Side-chain changes in a minibinder designed against an ABC transporter ATPase

The target is an ABC transporter ATPase from a Crocinitomicaceae bacterium, or possibly one domain of it.

Target sequence: MIFKDFLPHSRIWLFISESPIENEKQLEIQHNFSNFSNKWKSHGEKLNGVLKIAYDKLIVIGVKQQNLCGRSVDGLMRFVRELDENVQLDLLNRNRLGYLVDGTLSTFHFNQIELLAKDGRINDNTLITNNFIQTNDQELFVSLSHSPFGTAVFS

Starting binder sequence: MSARQRLKGLRISVEAAFAALDSDPNNPDIKRVKREVLRVIEEVERRGGDADEAARRVLERLRELEPEVRVDGVVEALERVVREAAAQ

Computed backbone of the complex, before any changes:
């Protein structure tokens, strides 16, 4: 469970920063999200949103309520787009992946998988970010061999 | 990375973008945009095209769809994914 106080099917979003997020910028992001979350509603009911920053590069957003309406999701995506215009982290770039080695997260473009594997930086068992994550009971990281990028691109 | 592998990666990245955007499985406009974008990419792949051609055709298709759908946030997000994948 990414957020232990949420339900298994609570909705999760993952965004991957291009660069490490400095502590001051992390506080700014948390503050901006808190303001958004206080006004974030589905059918007139306030949503309970949480934003977590992991490894100085991963922005993980969860909402406790299930059955979000499309307007609520559009609102979150608008928040992320506007946040990114301010902080310039390239958060909406779904071509970016992260890999985790010895507790350090490194980022790369999917087209670099072959180079990184050849250099010995990654292999089939290397944990990469789960860019397809949607729910709280899913893993934030998956092995390269179980990722669509590993199976569909390089099989 | 071969041209074919780059194009497959582009398709996967588009699917990952829709995973973030697709919170309502019954939204016909999001389903239509996803279906049409992936169909364009698949057609380019079948013809032996590359990611640059796929990007160009996806952007053209998105412009054609835009007046028929209410998914403006989706179009902007997809444009970024498509442009960045082609540029490498």
């Amino acid at each position: 469970m990414i957020f232990k106080d949420f339900l298994p099917h609570s909705r999760i979003w993952l965004f991957i920063s291009e660069s490490p997020i400095e502590n001051e910028k992390q506080l700014e992001i948390q503050h901006n999200f808190s303001n958004f979350s206080n006004k974030w509603k589905s059918h007139g009911e306030k949503l309970n949103g949480v934003l977590k920053i992991a490894y100085d590069k991963l922005i993980v957003i969860g909402v406790k309520q299930q059955n979000l309406c499309g307007r609520s999701v559009d609102g979150l995506m608008r928040f992320v787009r506007e946040l990114d215009e301010n902080v310039q982290l390239d958060l909406l770039n779904r071509n970016r992946l992260g890999y985790l080695v010895d507790g350090t997260l490194s980022t790369f473009h999917f087209n670099q998988i072959e180079l990184l594997a050849k250099d010995g930086r990654i292999n089939d068992n290397t944990l990469i970010t789960n860019n397809f994550i949607q729910t709280n009971d899913q893993e934030l990281f998956v092995s390269l061999s179980h990722s669509p990028f590993g199976t569909a691109v390089f099989s | 990375m071969s041209a074919r592998q780059r194009l497959k990666g582009l398709r996967i990245s588009v699917e990952a973008a829709f995973a973030a955007l697709d919170s309502d499985p019954n939204n016909p406009d999001i389903k239509r945009v996803k279906r049409e974008v992936l169909r364009v990419i698949e057609e380019v792949e079948r013809r032996g095209g590359d990611a640059d051609e796929a990007a160009r055709r996806v952007l053209e298709r998105l412009r054609e769809l835009e007046p028929e759908v209410r998914v403006d946030g989706v179009v902007e997000a997809l444009e970024r994914v498509v442009r960045e994948a082609a540029a490498q």

All structures and outcomes here are computed, so any effect on binding is a prediction that no measurement has checked.

1. The Q5S/A20L mutant ranks about level with the starting design, which remains the baseline. In the binder's first helix, Gln5 packs against the target's Val153 and Phe154, whereas serine hydrogen-bonds to the Val153 backbone. Leu20 keeps alanine's backbone hydrogen bonds to the target's Arg11 and Trp13 and adds packing against Trp13, Phe15, Met77 and Arg94. The binder's Met1 loses contact with the target's Phe110. Gains and losses may cancel, or neither change may matter much.

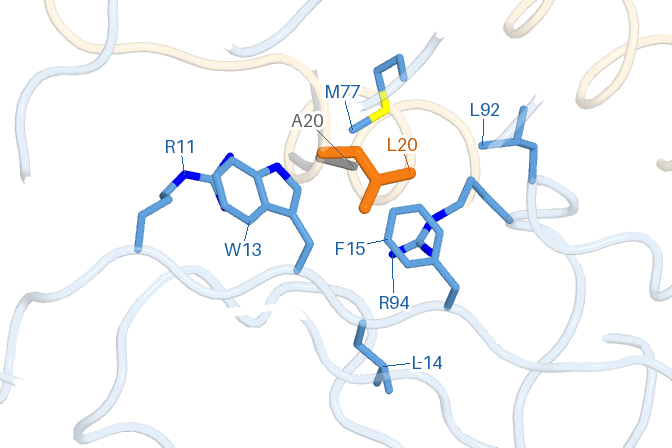
A20L among target residues including Trp13, Phe15, Met77 and Arg94, with the old side chain in gray, the new one in orange and the target's residues in blue. In every panel, a dashed line is a polar contact in that particular model; some don't hold up in repeat predictions, and the text doesn't count them.

2. With A17H the modelled interface improves, and this mutant becomes the baseline. Alanine and histidine at this first-helix position both pack against the target's Arg94, though the ring offers more surface. The binder's Ser13, Asp22 and Asp24 gain hydrogen bonds to the target's Asn95 backbone, Arg11 and Leu68 backbone, respectively, while its Met1 and Val81 give up some contacts. The benefit may therefore come from a better seating of the helix and the following loop.

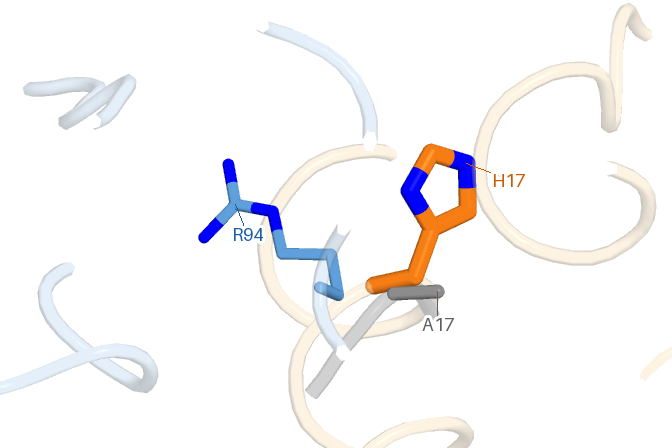
A17H beside the target's Arg94.

3. S23V/D72S ranks lower than the baseline and is dropped. Both positions lie in binder loops. Valine packs against the target's Val73 just as Ser23 does, but replacing Asp72 with serine removes a salt bridge to the target's Arg81 and leaves no steady contact there. The binder's Glu84 also comes close to the like-charged Asp90 of the target. The lost charge pair is a plausible cost, although its effect cannot be separated from that of the valine.

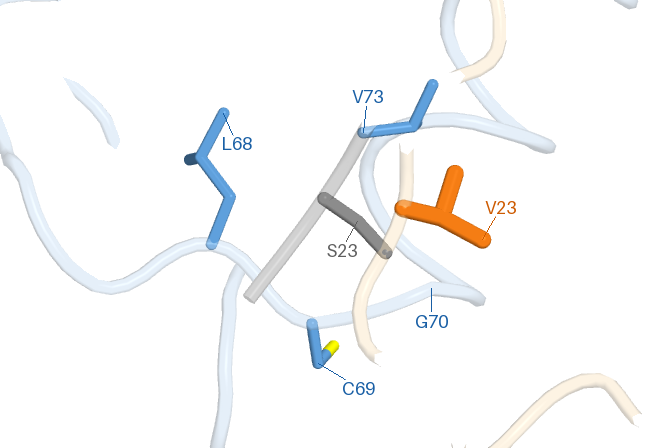
S23V near the target's Leu68, Cys69, Gly70 and Val73.

4. The modelled interface deteriorates with V81W, which is not kept. Val81, in the binder's fourth helix, only grazes the target's Asn95, while tryptophan reaches His109 and Phe110. In exchange, the binder's Ser13 loses its hydrogen bonds to the backbone of the target's Arg94 and Asn95. The bulky indole may gain its packing by disturbing the fit of the first helix.

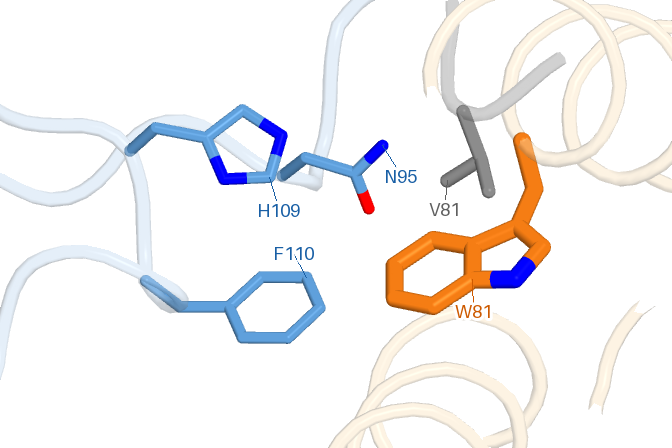
V81W with the target's Asn95, His109 and Phe110.

5. D22A/E76Q ranks far lower, and the baseline stands. The binder's loop residue Asp22 hydrogen-bonds to the target's Gln134 and, through a backbone bond, to Arg11; alanine hardly meets either. In the fourth helix, Glu76 forms a salt bridge with the target's Arg81 that neutral glutamine cannot reproduce. The binder also shifts on the target. Removing acidic groups near arginines probably weakens the predicted attachment, but neither change can be blamed individually.

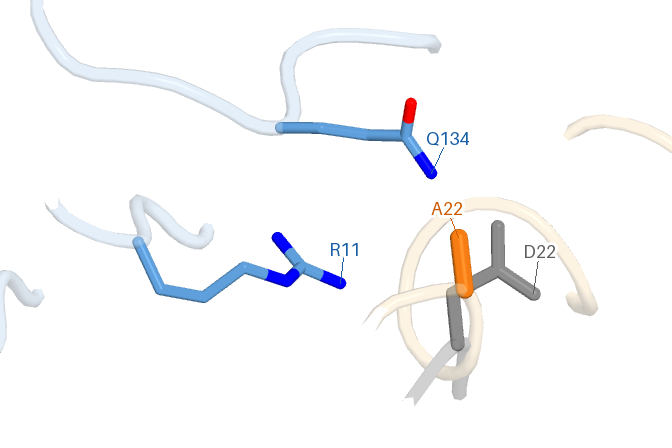
D22A beside the target's Arg11 and Gln134.

6. E15F brings a large deterioration of the modelled interface and is discarded. Glutamate and phenylalanine at this first-helix position both pack against the target's Phe132, so the aromatic ring finds no new partner. Elsewhere, the binder's Met1 leaves the target's Glu114, and its Ser13 loses packing on Phe110 and the bond to the Asn95 backbone. The contacts of residue 15 itself do not explain so large a fall.

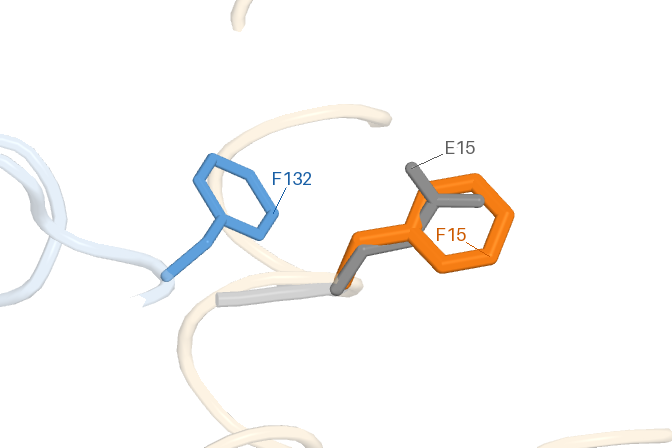
E15F against the target's Phe132.

7. The S23T mutant also ranks far below the baseline. Threonine preserves both the hydroxyl and the packing against the target's Val73, yet the neighbouring binder residue Asp24 loses its main-chain hydrogen bond with the target's Leu68, and Ser13 again loses its bond to the Asn95 backbone. Threonine and valine both branch at the beta carbon, which this loop may accommodate poorly. The valine could thus have contributed to the decline of mutant 3.

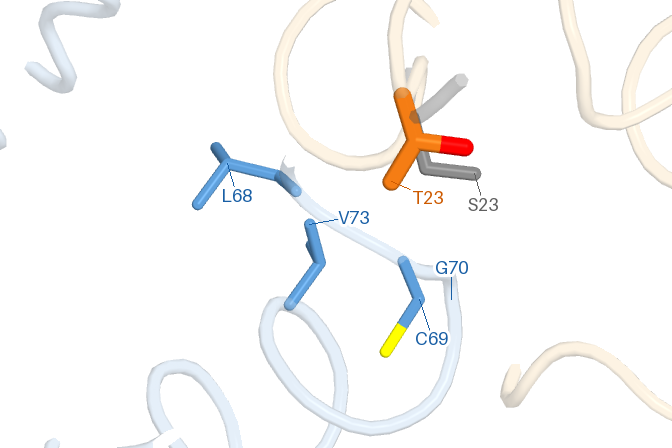
S23T alongside the target's Leu68, Cys69, Gly70 and Val73.

8. E76A/E84K ranks far lower and is set aside. In the baseline's fourth helix, Glu76 pairs with the target's Arg81, and Glu84 only brushes His109 and Asn111. The mutant cannot be placed on the target with confidence, so its contacts are unknown. Alanine cannot form the salt bridge, a loss shared with mutant 5, but the charge reversal at position 84 may matter as well.

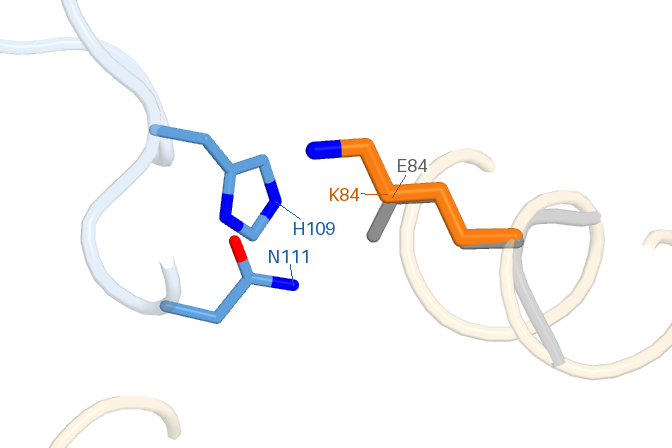
E84K near the target's His109 and Asn111, with the mutant laid onto the baseline's pose.

9. With G9H the modelled interface deteriorates sharply, leaving the baseline in place. Gly9, in the binder's first helix, makes only glancing contact with the target's Phe110 and Phe149. Histidine packs against Phe110 and Ala152, but the binder's Lys8 loses its own packing on Ala152, and Ser13 loses its bond to the Asn95 backbone. Glycine probably lets the helix approach more closely than a ring allows.

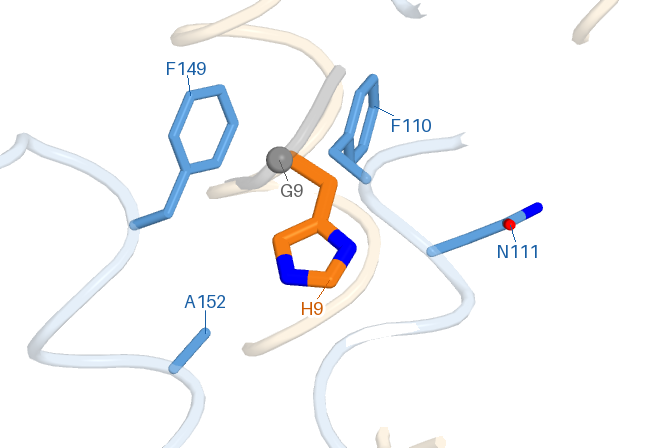
G9H among the target's Phe110, Asn111, Phe149 and Ala152.

10. E68K falls far down the ranking and is not carried forward. Glu68, in the binder's third helix, has no lasting contact with the target, yet the lysine mutant yields no reliable placement. Direct contacts do not account for this. An effect on the binder's own structure or its overall charge is possible.

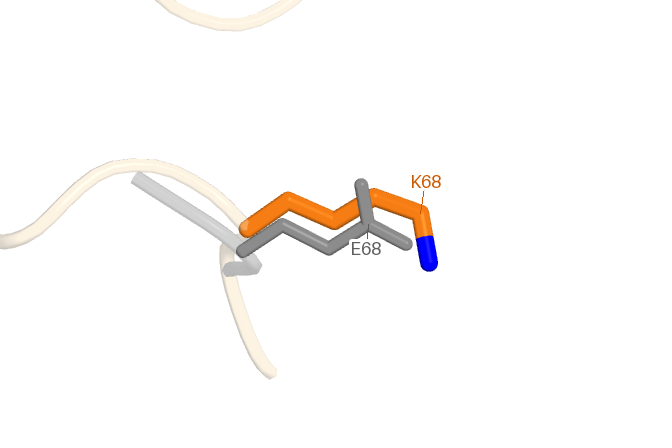
E68K, with the mutant laid onto the baseline's pose and no target residue near enough to be drawn.

11. For D22N the ranking is far lower, and the aspartate stays. Asparagine has nearly the same shape but no charge, and it scarcely touches the target's Arg11 and Gln134, to which Asp22 hydrogen-bonds. The binder's Asp24 and Ser13 lose their bonds to the backbone of the target's Leu68 and Asn95, although its Lys8 gains one to Thr151. As with alanine, the absent negative charge near Arg11 may leave the loop poorly positioned.

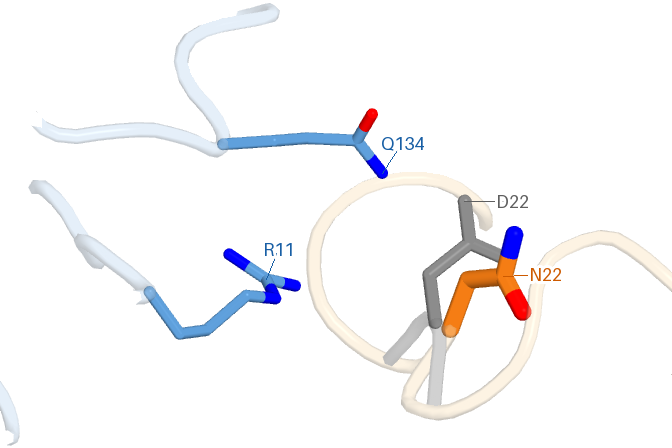
D22N next to the target's Arg11 and Gln134.

12. M1F ranks far lower and is likewise dropped. The binder's N-terminal methionine packs against the target's Asn111 and Glu114, whereas the phenylalanine mutant has no dependable modelled arrangement. A flexible chain may suit this polar edge better than a rigid ring, though there are no mutant contacts to confirm it.

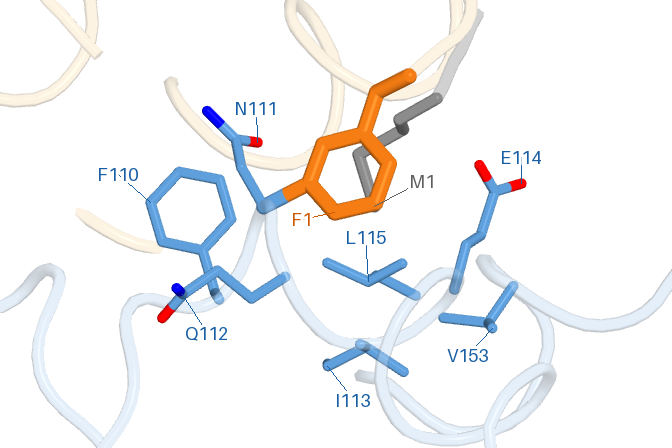
M1F near target residues including Phe110, Asn111, Glu114 and Val153.

13. Q5R/A16S greatly improves the modelled interface and becomes the baseline, retaining His17. Both changes lie in the binder's first helix. Gln5 hydrogen-bonds to the backbone of the target's Val153, while arginine packs against Glu114 and forms a salt bridge with it. Ala16 packs against the target's Asn131 and Phe132, and serine against Arg94 and Phe132. The binder's Ala19 loses its packing on Gln134. The new charge pair is an attractive explanation, but the two changes are not tested apart, so the credit belongs to the pair.

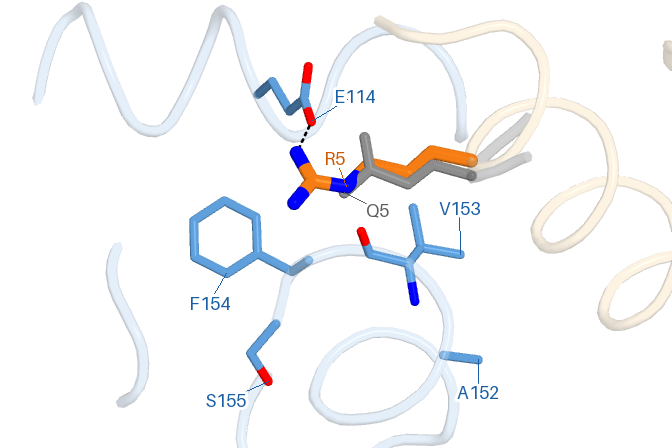
Q5R with the target's Glu114, Ala152, Val153, Phe154 and Ser155.

14. The A77D mutant ranks higher and takes over as the baseline. Ala77, in the binder's fourth helix, has no steady target contact, whereas aspartate packs against the target's Arg81 and forms a salt bridge with it. The binder's Asp72 gives up its own bridge to that arginine, and its Ala19, Ala20 and Val71 gain packing on the target's Gln134, Met77 and Asp74, respectively. Position 77 may present the negative charge at a better angle, letting the surrounding surfaces fit more closely.

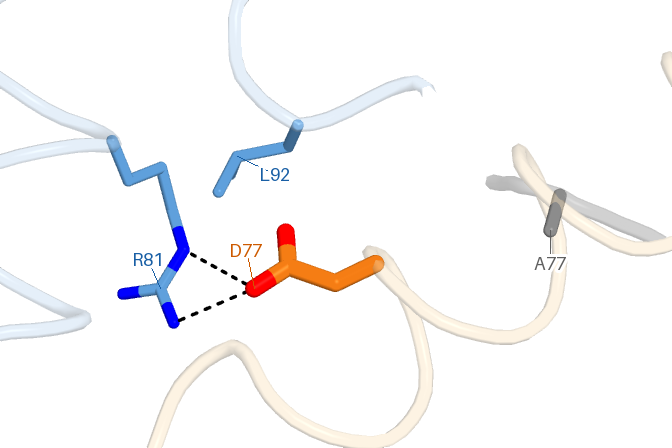
A77D with the target's Arg81 and Leu92, with the previous binder laid onto the new pose.

15. The modelled interface deteriorates with D22S, so the baseline is unchanged. Serine makes only marginal contact with the target's Arg11 and Gln134, losing the hydrogen bonds of Asp22. The binder's Ser23 now packs against Arg11, but its Ser13 loses both packing and a hydrogen bond at the target's Arg94. Every neutral replacement tried at position 22 loses the same bonds, which suggests that the carboxylate helps hold this loop in place.

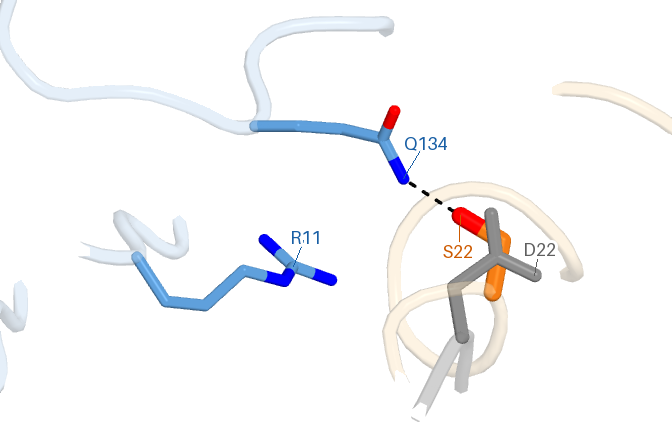
D22S beside the target's Arg11 and Gln134.

The best design overall is mutant 14, which carries Q5R/A16S/A17H/A77D. It ranks far higher than the starting design, and its interface is predicted with confidence.

Final binder sequence: MSARRRLKGLRISVESHFAALDSDPNNPDIKRVKREVLRVIEEVERRGGDADEAARRVLERLRELEPEVRVDGVVEDLERVVREAAAQ

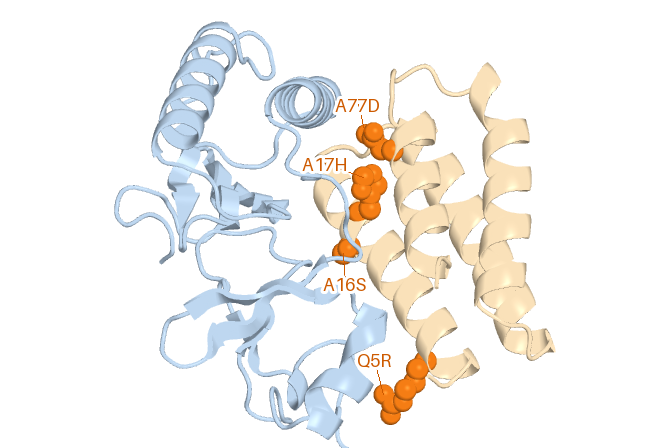
The whole final complex, with the target in pale blue, the binder in pale orange and the side chains that differ from the start as orange spheres.

Against this target, the predictions favor a binder whose first helix lies close to the surface. The binder's Ile12 supplies hydrophobic packing on the target's Phe132, Pro148 and Phe149, its Ser13, Ser16 and His17 meet the region of Arg94 and Asn95, and the backbone at positions 19 and 20 hydrogen-bonds to Arg11, Trp13 and Gln134. Complementary charges appear to secure the edges: Asp22 near the target's Arg11 and Gln134, Asp77 against its Arg81, and Arg5, favored together with Ser16, against its Glu114.

The predictions also favor keeping glycine at binder position 9, unbranched serine at 23, and glutamate at 68 and, less certainly, at 76. They disfavor neutral replacements for Asp22 and the ring side chains tried at positions 1, 9, 15 and 81. Added bulk is not enough here, since mutants that gain packing while losing existing hydrogen bonds can still rank lower.